# Fitting a helical minibinder to a DUF2750 protein

A tryptophan, with its broad double ring, lies on one strand of a DUF2750 domain-containing protein from Mucilaginibacter. That protein was the target for a 74-residue minibinder, and each candidate was made by mutating the best design so far, called the reference. All structures and binding effects came from computer predictions, with nothing measured at the bench.

Target sequence: MKPTEIVIQTYEQLKAEITGKLSHQGYLPVHDQHDDPLFFSRYMIWSNNEEALRLTWDGKEQWFALEVTQDLPLKALSAWSQIMVVPYDVKNKQQAYSDDVIHKIMGSLE

Starting binder: SPSILDRALARFASMPPGDIARLDAILDRIAETPDPAERHRLLRRFLEENPGPAAGFLDSKQRERIERRAREAQ

Predicted complex (target, then binder):
Amino acid sequence: MKPTEIVIQTYEQLKAEITGKLSHQGYLPVHDQHDDPLFFSRYMIWSNNEEALRLTWDGKEQWFALEVTQDLPLKALSAWSQIMVVPYDVKNKQQAYSDDVIHKIMGSLE
Amino acid sequence: SPSILDRALARFASMPPGDIARLDAILDRIAETPDPAERHRLLRRFLEENPGPAAGFLDSKQRERIERRAREAQ
Repeated sequence: MKPTEIVIQTYEQLKAEITGKLSHQGYLPVHDQHDDPLFFSRYMIWSNNEEALRLTWDGKEQWFALEVTQDLPLKALSAWSQIMVVPYDVKNKQQAYSDDVIHKIMGSLE
Repeated sequence: SPSILDRALARFASMPPGDIARLDAILDRIAETPDPAERHRLLRRFLEENPGPAAGFLDSKQRERIERRAREAQ
């Protein structure tokens, strides 16, 4: 199922905020994957040559995930650790959901 | 300065022991549920109620289980 408008907006805002925050810490974008054709998942990866951070909208599970690995260089078998997951919550309408996701994701980078 | 992973692990390690025990018991109950569809629903609810620390805790528990099963098969 294609993501709703608020999910797309939240993902794009997170990309921008994470890029800005991590640039001050020496992380640079190293991969930006747009929608897969099956579940419309998206992800972006930043790295500082010692560790990589991945932001994912998982279209199958309907959640945002933030993951970290120090298993570099990145390979298909790299082991990622999930450090934050925020599921899509149908009860938390649109903007309140977006604010919650941004707070939790950005807070986990503190 | 500490890495993002180190900071996340520190937050996880600072959880009260009672909270760790509670989350561990919930995950064990989910793992013991035989119906895969029901396990998935329980896992999703767990993540909705416990975002962040639970996700890191879940990842660690899954790795331990995989490693334990690999050792037992050897």

## The binder's first helix

Leu5Gln + Arg11Phe gave weaker predicted binding than the starting design. Neither version could be placed reliably on the target, so there were no contacts to explain the difference.

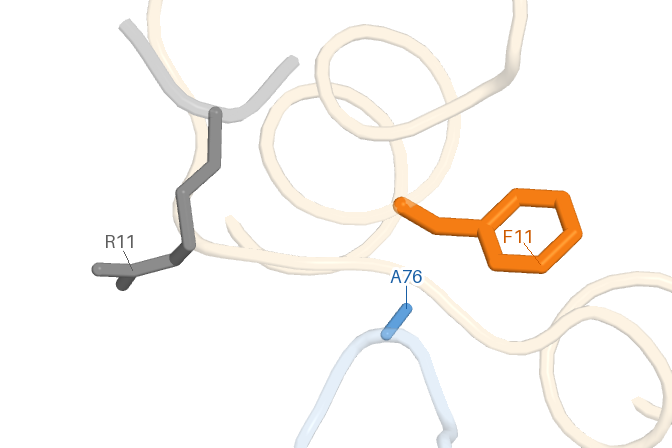
Arg11Phe near target Ala76, with the old binder laid onto the new pose, the old side chain in gray, the new one in orange and the target in blue. Here and below, any dashes link polar atoms that lie close in one sampled model; a bond that most other predictions lack is treated as absent in the text.

With Arg7Val, predicted binding was also weaker. The binder's position remained uncertain, and the starting design stayed as the reference.

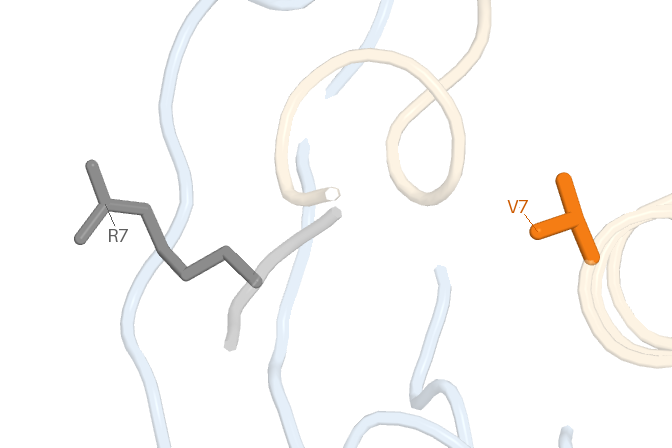
Arg7Val, with the old binder laid onto the new pose and no target residue close enough to draw.

## The fourth helix and its partners in the first

Asp59Lys strengthened predicted binding and became the reference. The binder now had a well-defined pose, in which Lys59, on helix 4, hydrogen-bonded to target Gln82. A long, positive hydrogen-bond donor may have suited this spot better than a short acid.

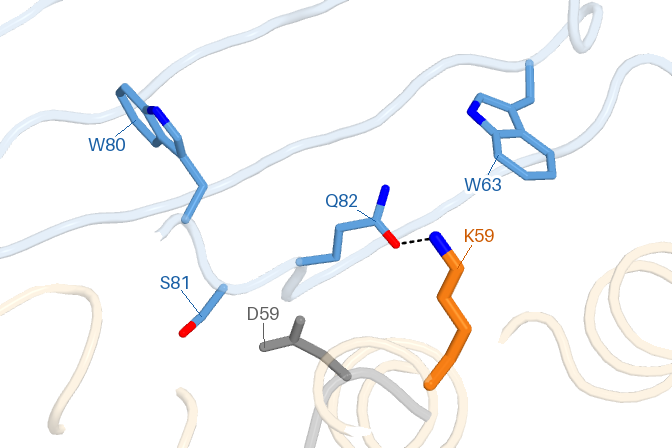
Asp59Lys beside target Trp63, Trp80, Ser81 and Gln82.

Next door, Leu58Arg made predicted binding weaker. Neither side chain kept a consistent contact with the target, leaving the cause unclear.

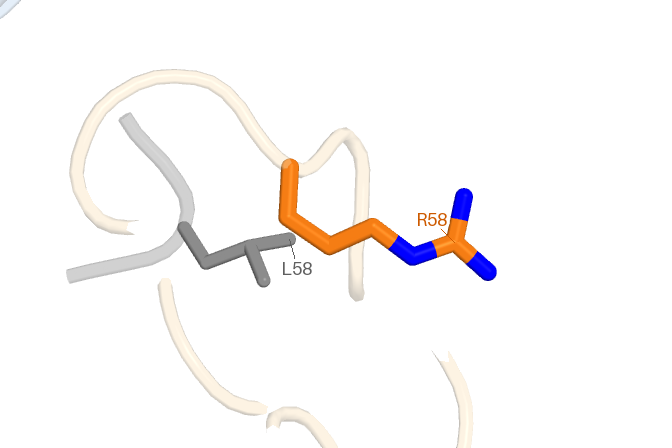
Leu58Arg, with no target residue near enough to show.

Predicted binding was much weaker with Arg7His + Phe57Thr. In the reference, binder Arg7 hydrogen-bonded to the backbone of target Leu109 and Glu110, while binder Phe57 rested against target Ile83 and paired its backbone with that of Gln82. The candidate had no dependable pose. Losing either arginine's reach or phenylalanine's broad surface could have been responsible.

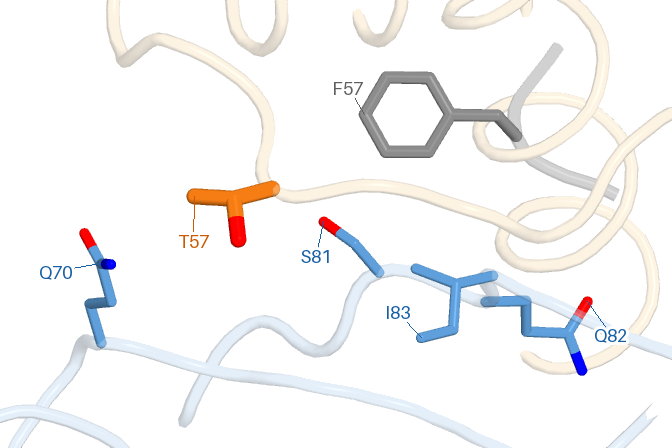
Phe57Thr laid onto the earlier pose, near target Gln70, Ser81, Gln82 and Ile83.

Ala8Trp + Gly56Leu weakened predicted binding. Like the alanine, Trp8 touched target Ile83, and it added a hydrogen bond to that residue's backbone. Leu56 also reached Ile83, where glycine had only grazed Gln82. However, binder Arg7 lost its bond to target Leu109, and binder Leu47 came off target Trp63, suggesting that the added bulk disturbed the fit elsewhere.

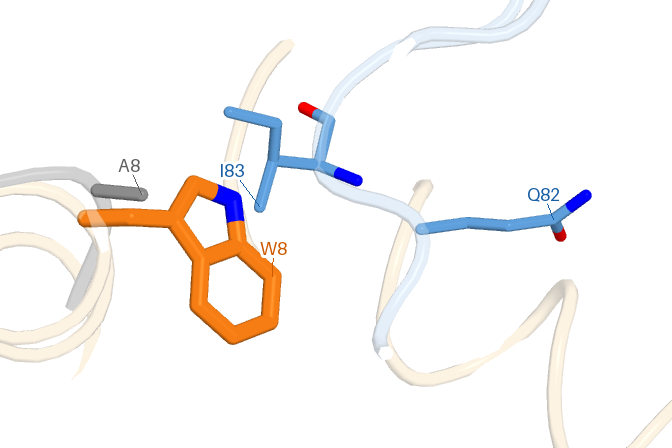
Ala8Trp next to target Gln82 and Ile83.

The candidate carrying Arg7Phe + Arg11Met was predicted to bind far more weakly. Both arginines had donated hydrogen bonds to the backbone at the target's C-terminus, Arg7 to Leu109 and Glu110, and Arg11 to Ser108 and Glu110. The nonpolar side chains could not do this, and the binder's placement became uncertain.

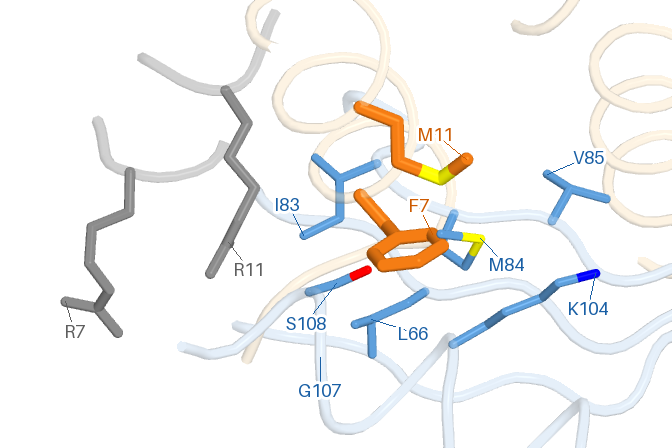
Arg7Phe + Arg11Met laid onto the earlier pose, near target residues including Ile83, Met84, Lys104 and Ser108.

## Around target Glu61

Arg11Gln + His40Arg produced stronger predicted binding, and both mutations were carried forward. On binder helix 3, His40 had hydrogen-bonded to target Glu61; Arg40 formed a salt bridge with that acid and bonded to its backbone. Binder Pro51 and Pro53 also settled against target Met84 and Ile83, respectively.

Meanwhile, Gln11 had no lasting target contact, and Arg7 lost its bond to target Leu109. The new charge pair was a plausible source of the gain, but neither mutation was tested alone.

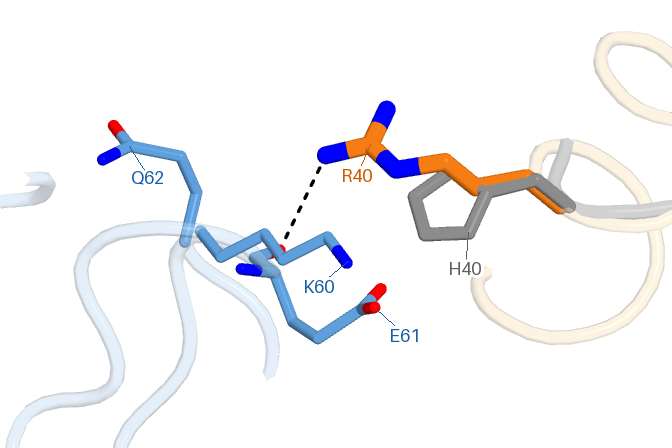
His40Arg near target Lys60, Glu61 and Gln62, with the old binder laid onto the new pose.

## The hydrophobic patches and target Gln82

Ile4Phe + Pro53Tyr left predicted binding much weaker. Binder Ile4 had nestled against target Tyr27, Leu53 and Leu109, and the larger Phe4 extended that packing to Leu22 and Glu51. Tyr53, though, gave up proline's contact with target Ile83.

The pose shifted. Despite some new contacts, binder Arg40 lost its salt bridge and binder Arg44 lost its bonds to the backbone of target Glu61 and Gln62. One or both rings may have been too large for the original arrangement.

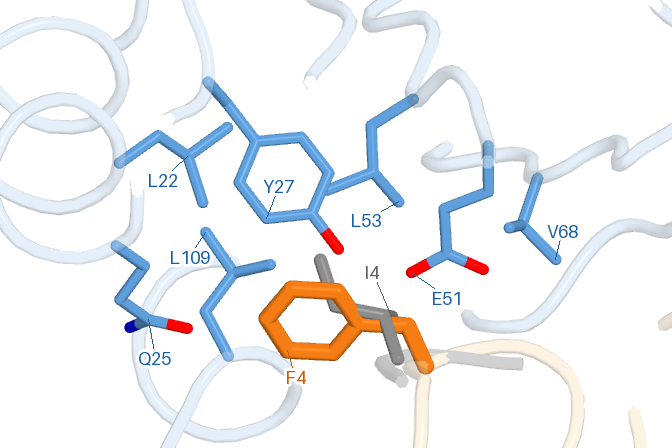
Ile4Phe among target residues including Leu22, Tyr27, Glu51, Leu53 and Leu109.

Lys59Arg made predicted binding much stronger and gave the new reference. Arginine kept the hydrogen bond to target Gln82 but not lysine's packing against target Trp63, which gained a contact with binder Leu43. Arginine's flat, branched tip may have offered better bonding geometry while leaving room for the leucine, although these modest changes did not fully explain so large a gain.

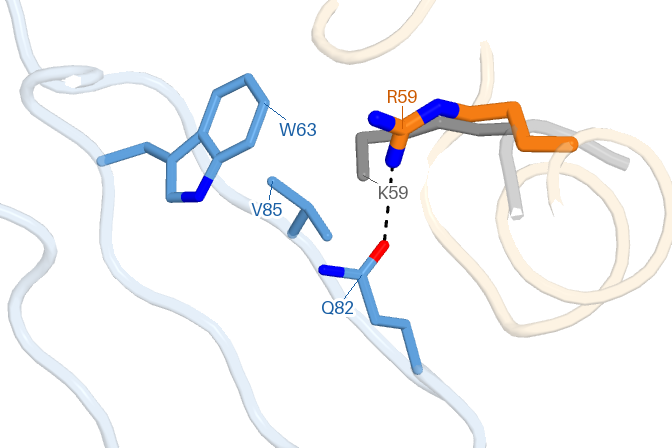
Lys59Arg with target Trp63, Gln82 and Val85.

After Pro53Asn, in helix 4, predicted binding was weaker. Asparagine still touched target Ile83 and even added a backbone-to-backbone hydrogen bond with it. Binder Arg7 and Arg40 gained bonds too, while binder Arg44 lost its packing against target Pro87. Proline's rigid, nonpolar ring may have been worth more than the extra bonds.

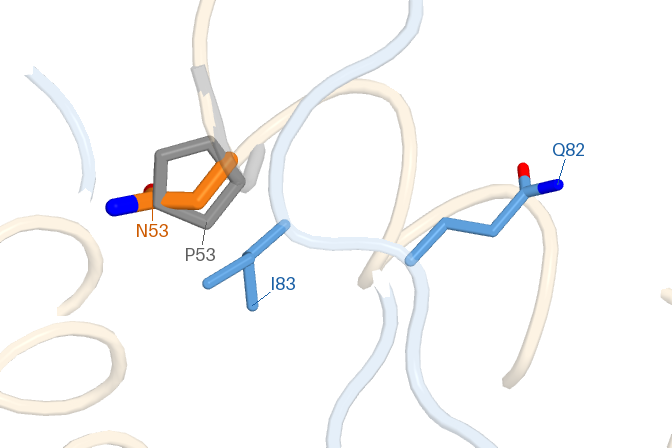
Pro53Asn beside target Gln82 and Ile83.

Leu5Val + Pro53Gly sharply weakened predicted binding. Val5 preserved leucine's packing against target Val68 and Gln70 and its backbone bond to Glu51, whereas Gly53 only brushed target Gln82 and Ile83. Other contacts rearranged: binder Ser3 switched from target Gln70 to Glu51, and binder Ala8 left Ile83. Small, flexible glycine looked the likelier cause, but the pairing left that unproven.

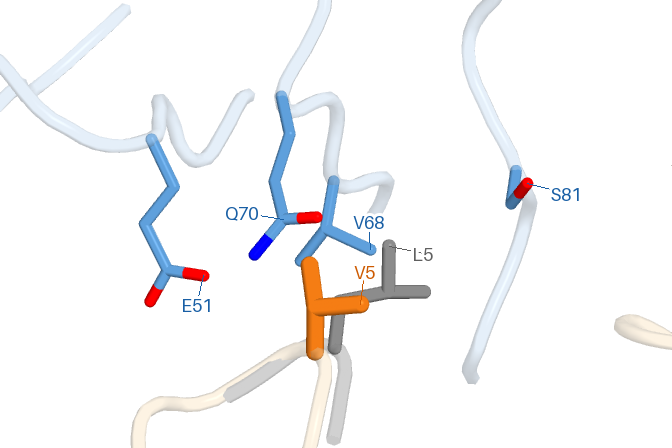
Leu5Val near target Glu51, Val68, Gln70 and Ser81.

Much weaker predicted binding also followed Pro51Tyr, in the loop before helix 4. Tyrosine kept the contact with target Met84 and reached Lys104. Binder Phe57 gained a contact with target Ile83, but Pro53 lost its own, and binder Arg44 came away from target Pro87. Proline may have held the loop in a shape that positioned its neighbors.

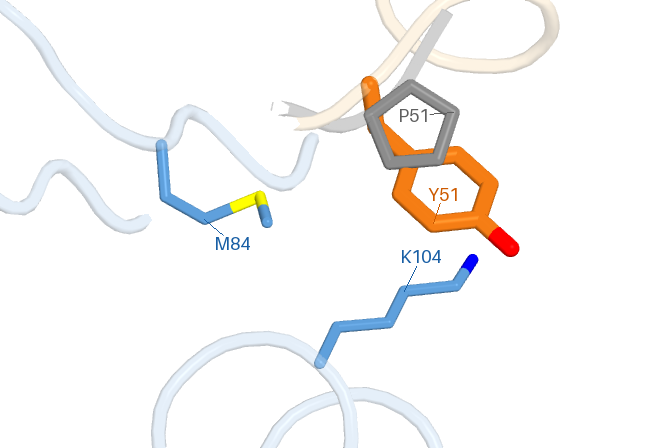
Pro51Tyr with target Met84 and Lys104.

Back on helix 1, Ile4Leu was predicted to bind more weakly. Leucine retained isoleucine's contacts and added packing against target Glu51 and Val68, so the contacts did not account for the result. The patch may have preferred isoleucine's shape, which branches closer to the backbone.

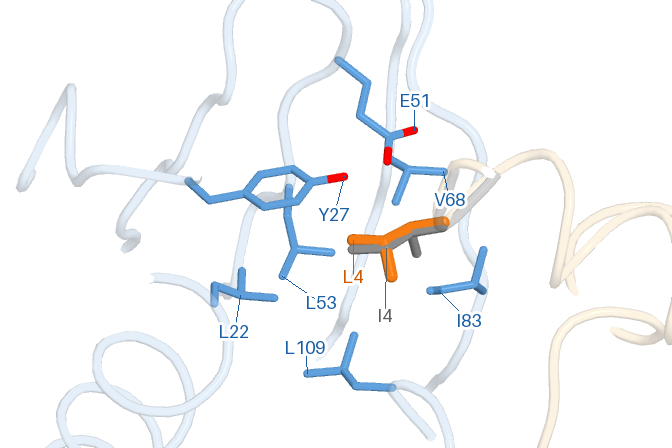
Ile4Leu among target residues including Tyr27, Glu51, Leu53, Val68 and Leu109.

For Pro53Leu, predicted binding was far weaker. The leucine still lay against target Ile83, but binder Pro51 lost target Met84, and binder Arg40 lost its bond to the backbone of target Glu61. Nonpolar character alone was apparently not enough, which again pointed to proline's compact shape and constrained backbone.

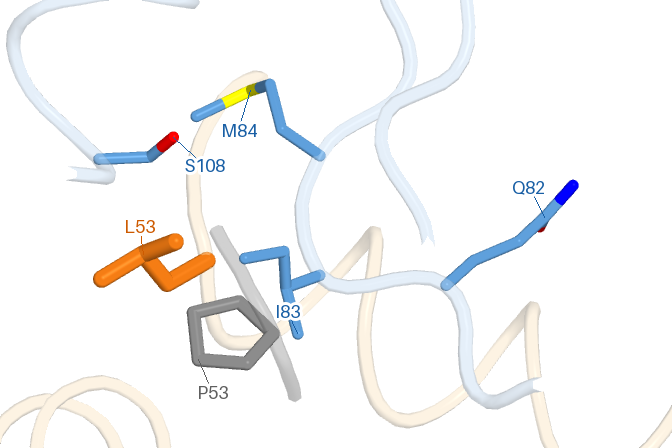
Pro53Leu near target Gln82, Ile83, Met84 and Ser108.

Arg59Pro greatly weakened predicted binding. The hydrogen bond to target Gln82 gave way to a glancing contact, and binder Pro51 and Pro53 lost their packing against target Met84 and Ile83. Proline cannot donate a hydrogen bond, and here it may also have distorted helix 4.

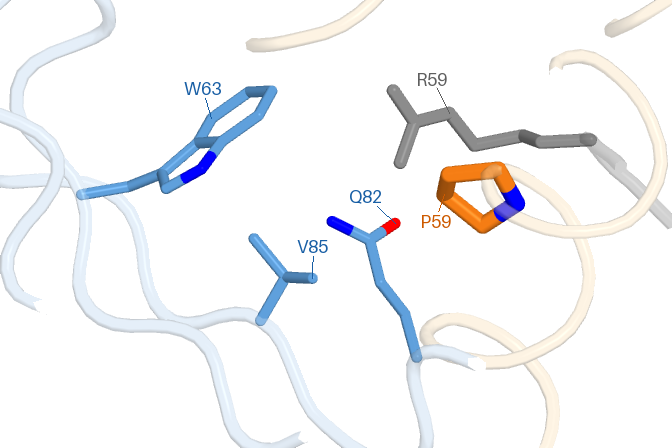
Arg59Pro beside target Trp63, Gln82 and Val85.

## The interface as a whole

The best design carried Arg11Gln + His40Arg + Asp59Arg. Its predicted binding was much stronger than that of the starting design, and its interface was modelled with confidence.

Final binder: SPSILDRALAQFASMPPGDIARLDAILDRIAETPDPAERRRLLRRFLEENPGPAAGFLRSKQRERIERRAREAQ

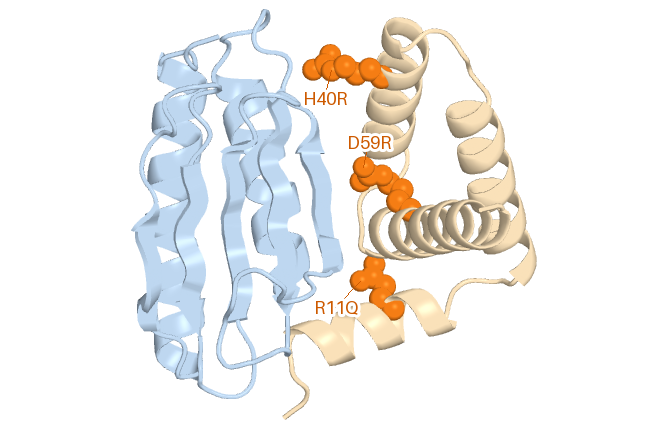
The final complex, with the target in pale blue, the binder in pale orange and the side chains that differ from the start as orange spheres.

The predictions favored a binder that laid nonpolar side chains across the target's strands. On helix 1, Ile4 met target Tyr27, Leu53 and Leu109, Leu5 met Val68 and Gln70, and Ala8 met Ile83. On helix 3, Leu43 and Leu47 covered target Trp63. Pro51 and Pro53 rested on target Met84 and Ile83, with binder Phe57 against target Ser81.

For polar contacts, the predictions favored long, positive donors. The clearest case was arginine at binder position 59, facing target Gln82. Binder Arg40 paired with target Glu61, and binder Arg44 bonded to the target backbone at Glu61, Gln62 and Tyr88, though neither arginine's contribution was isolated.

The predictions argued against replacing Pro51 or Pro53, exchanging Ile4 even for leucine, or putting aspartate or proline at position 59. They also called for caution with added bulk on the packing face, where larger side chains often gained a local contact while the binder lost others farther away.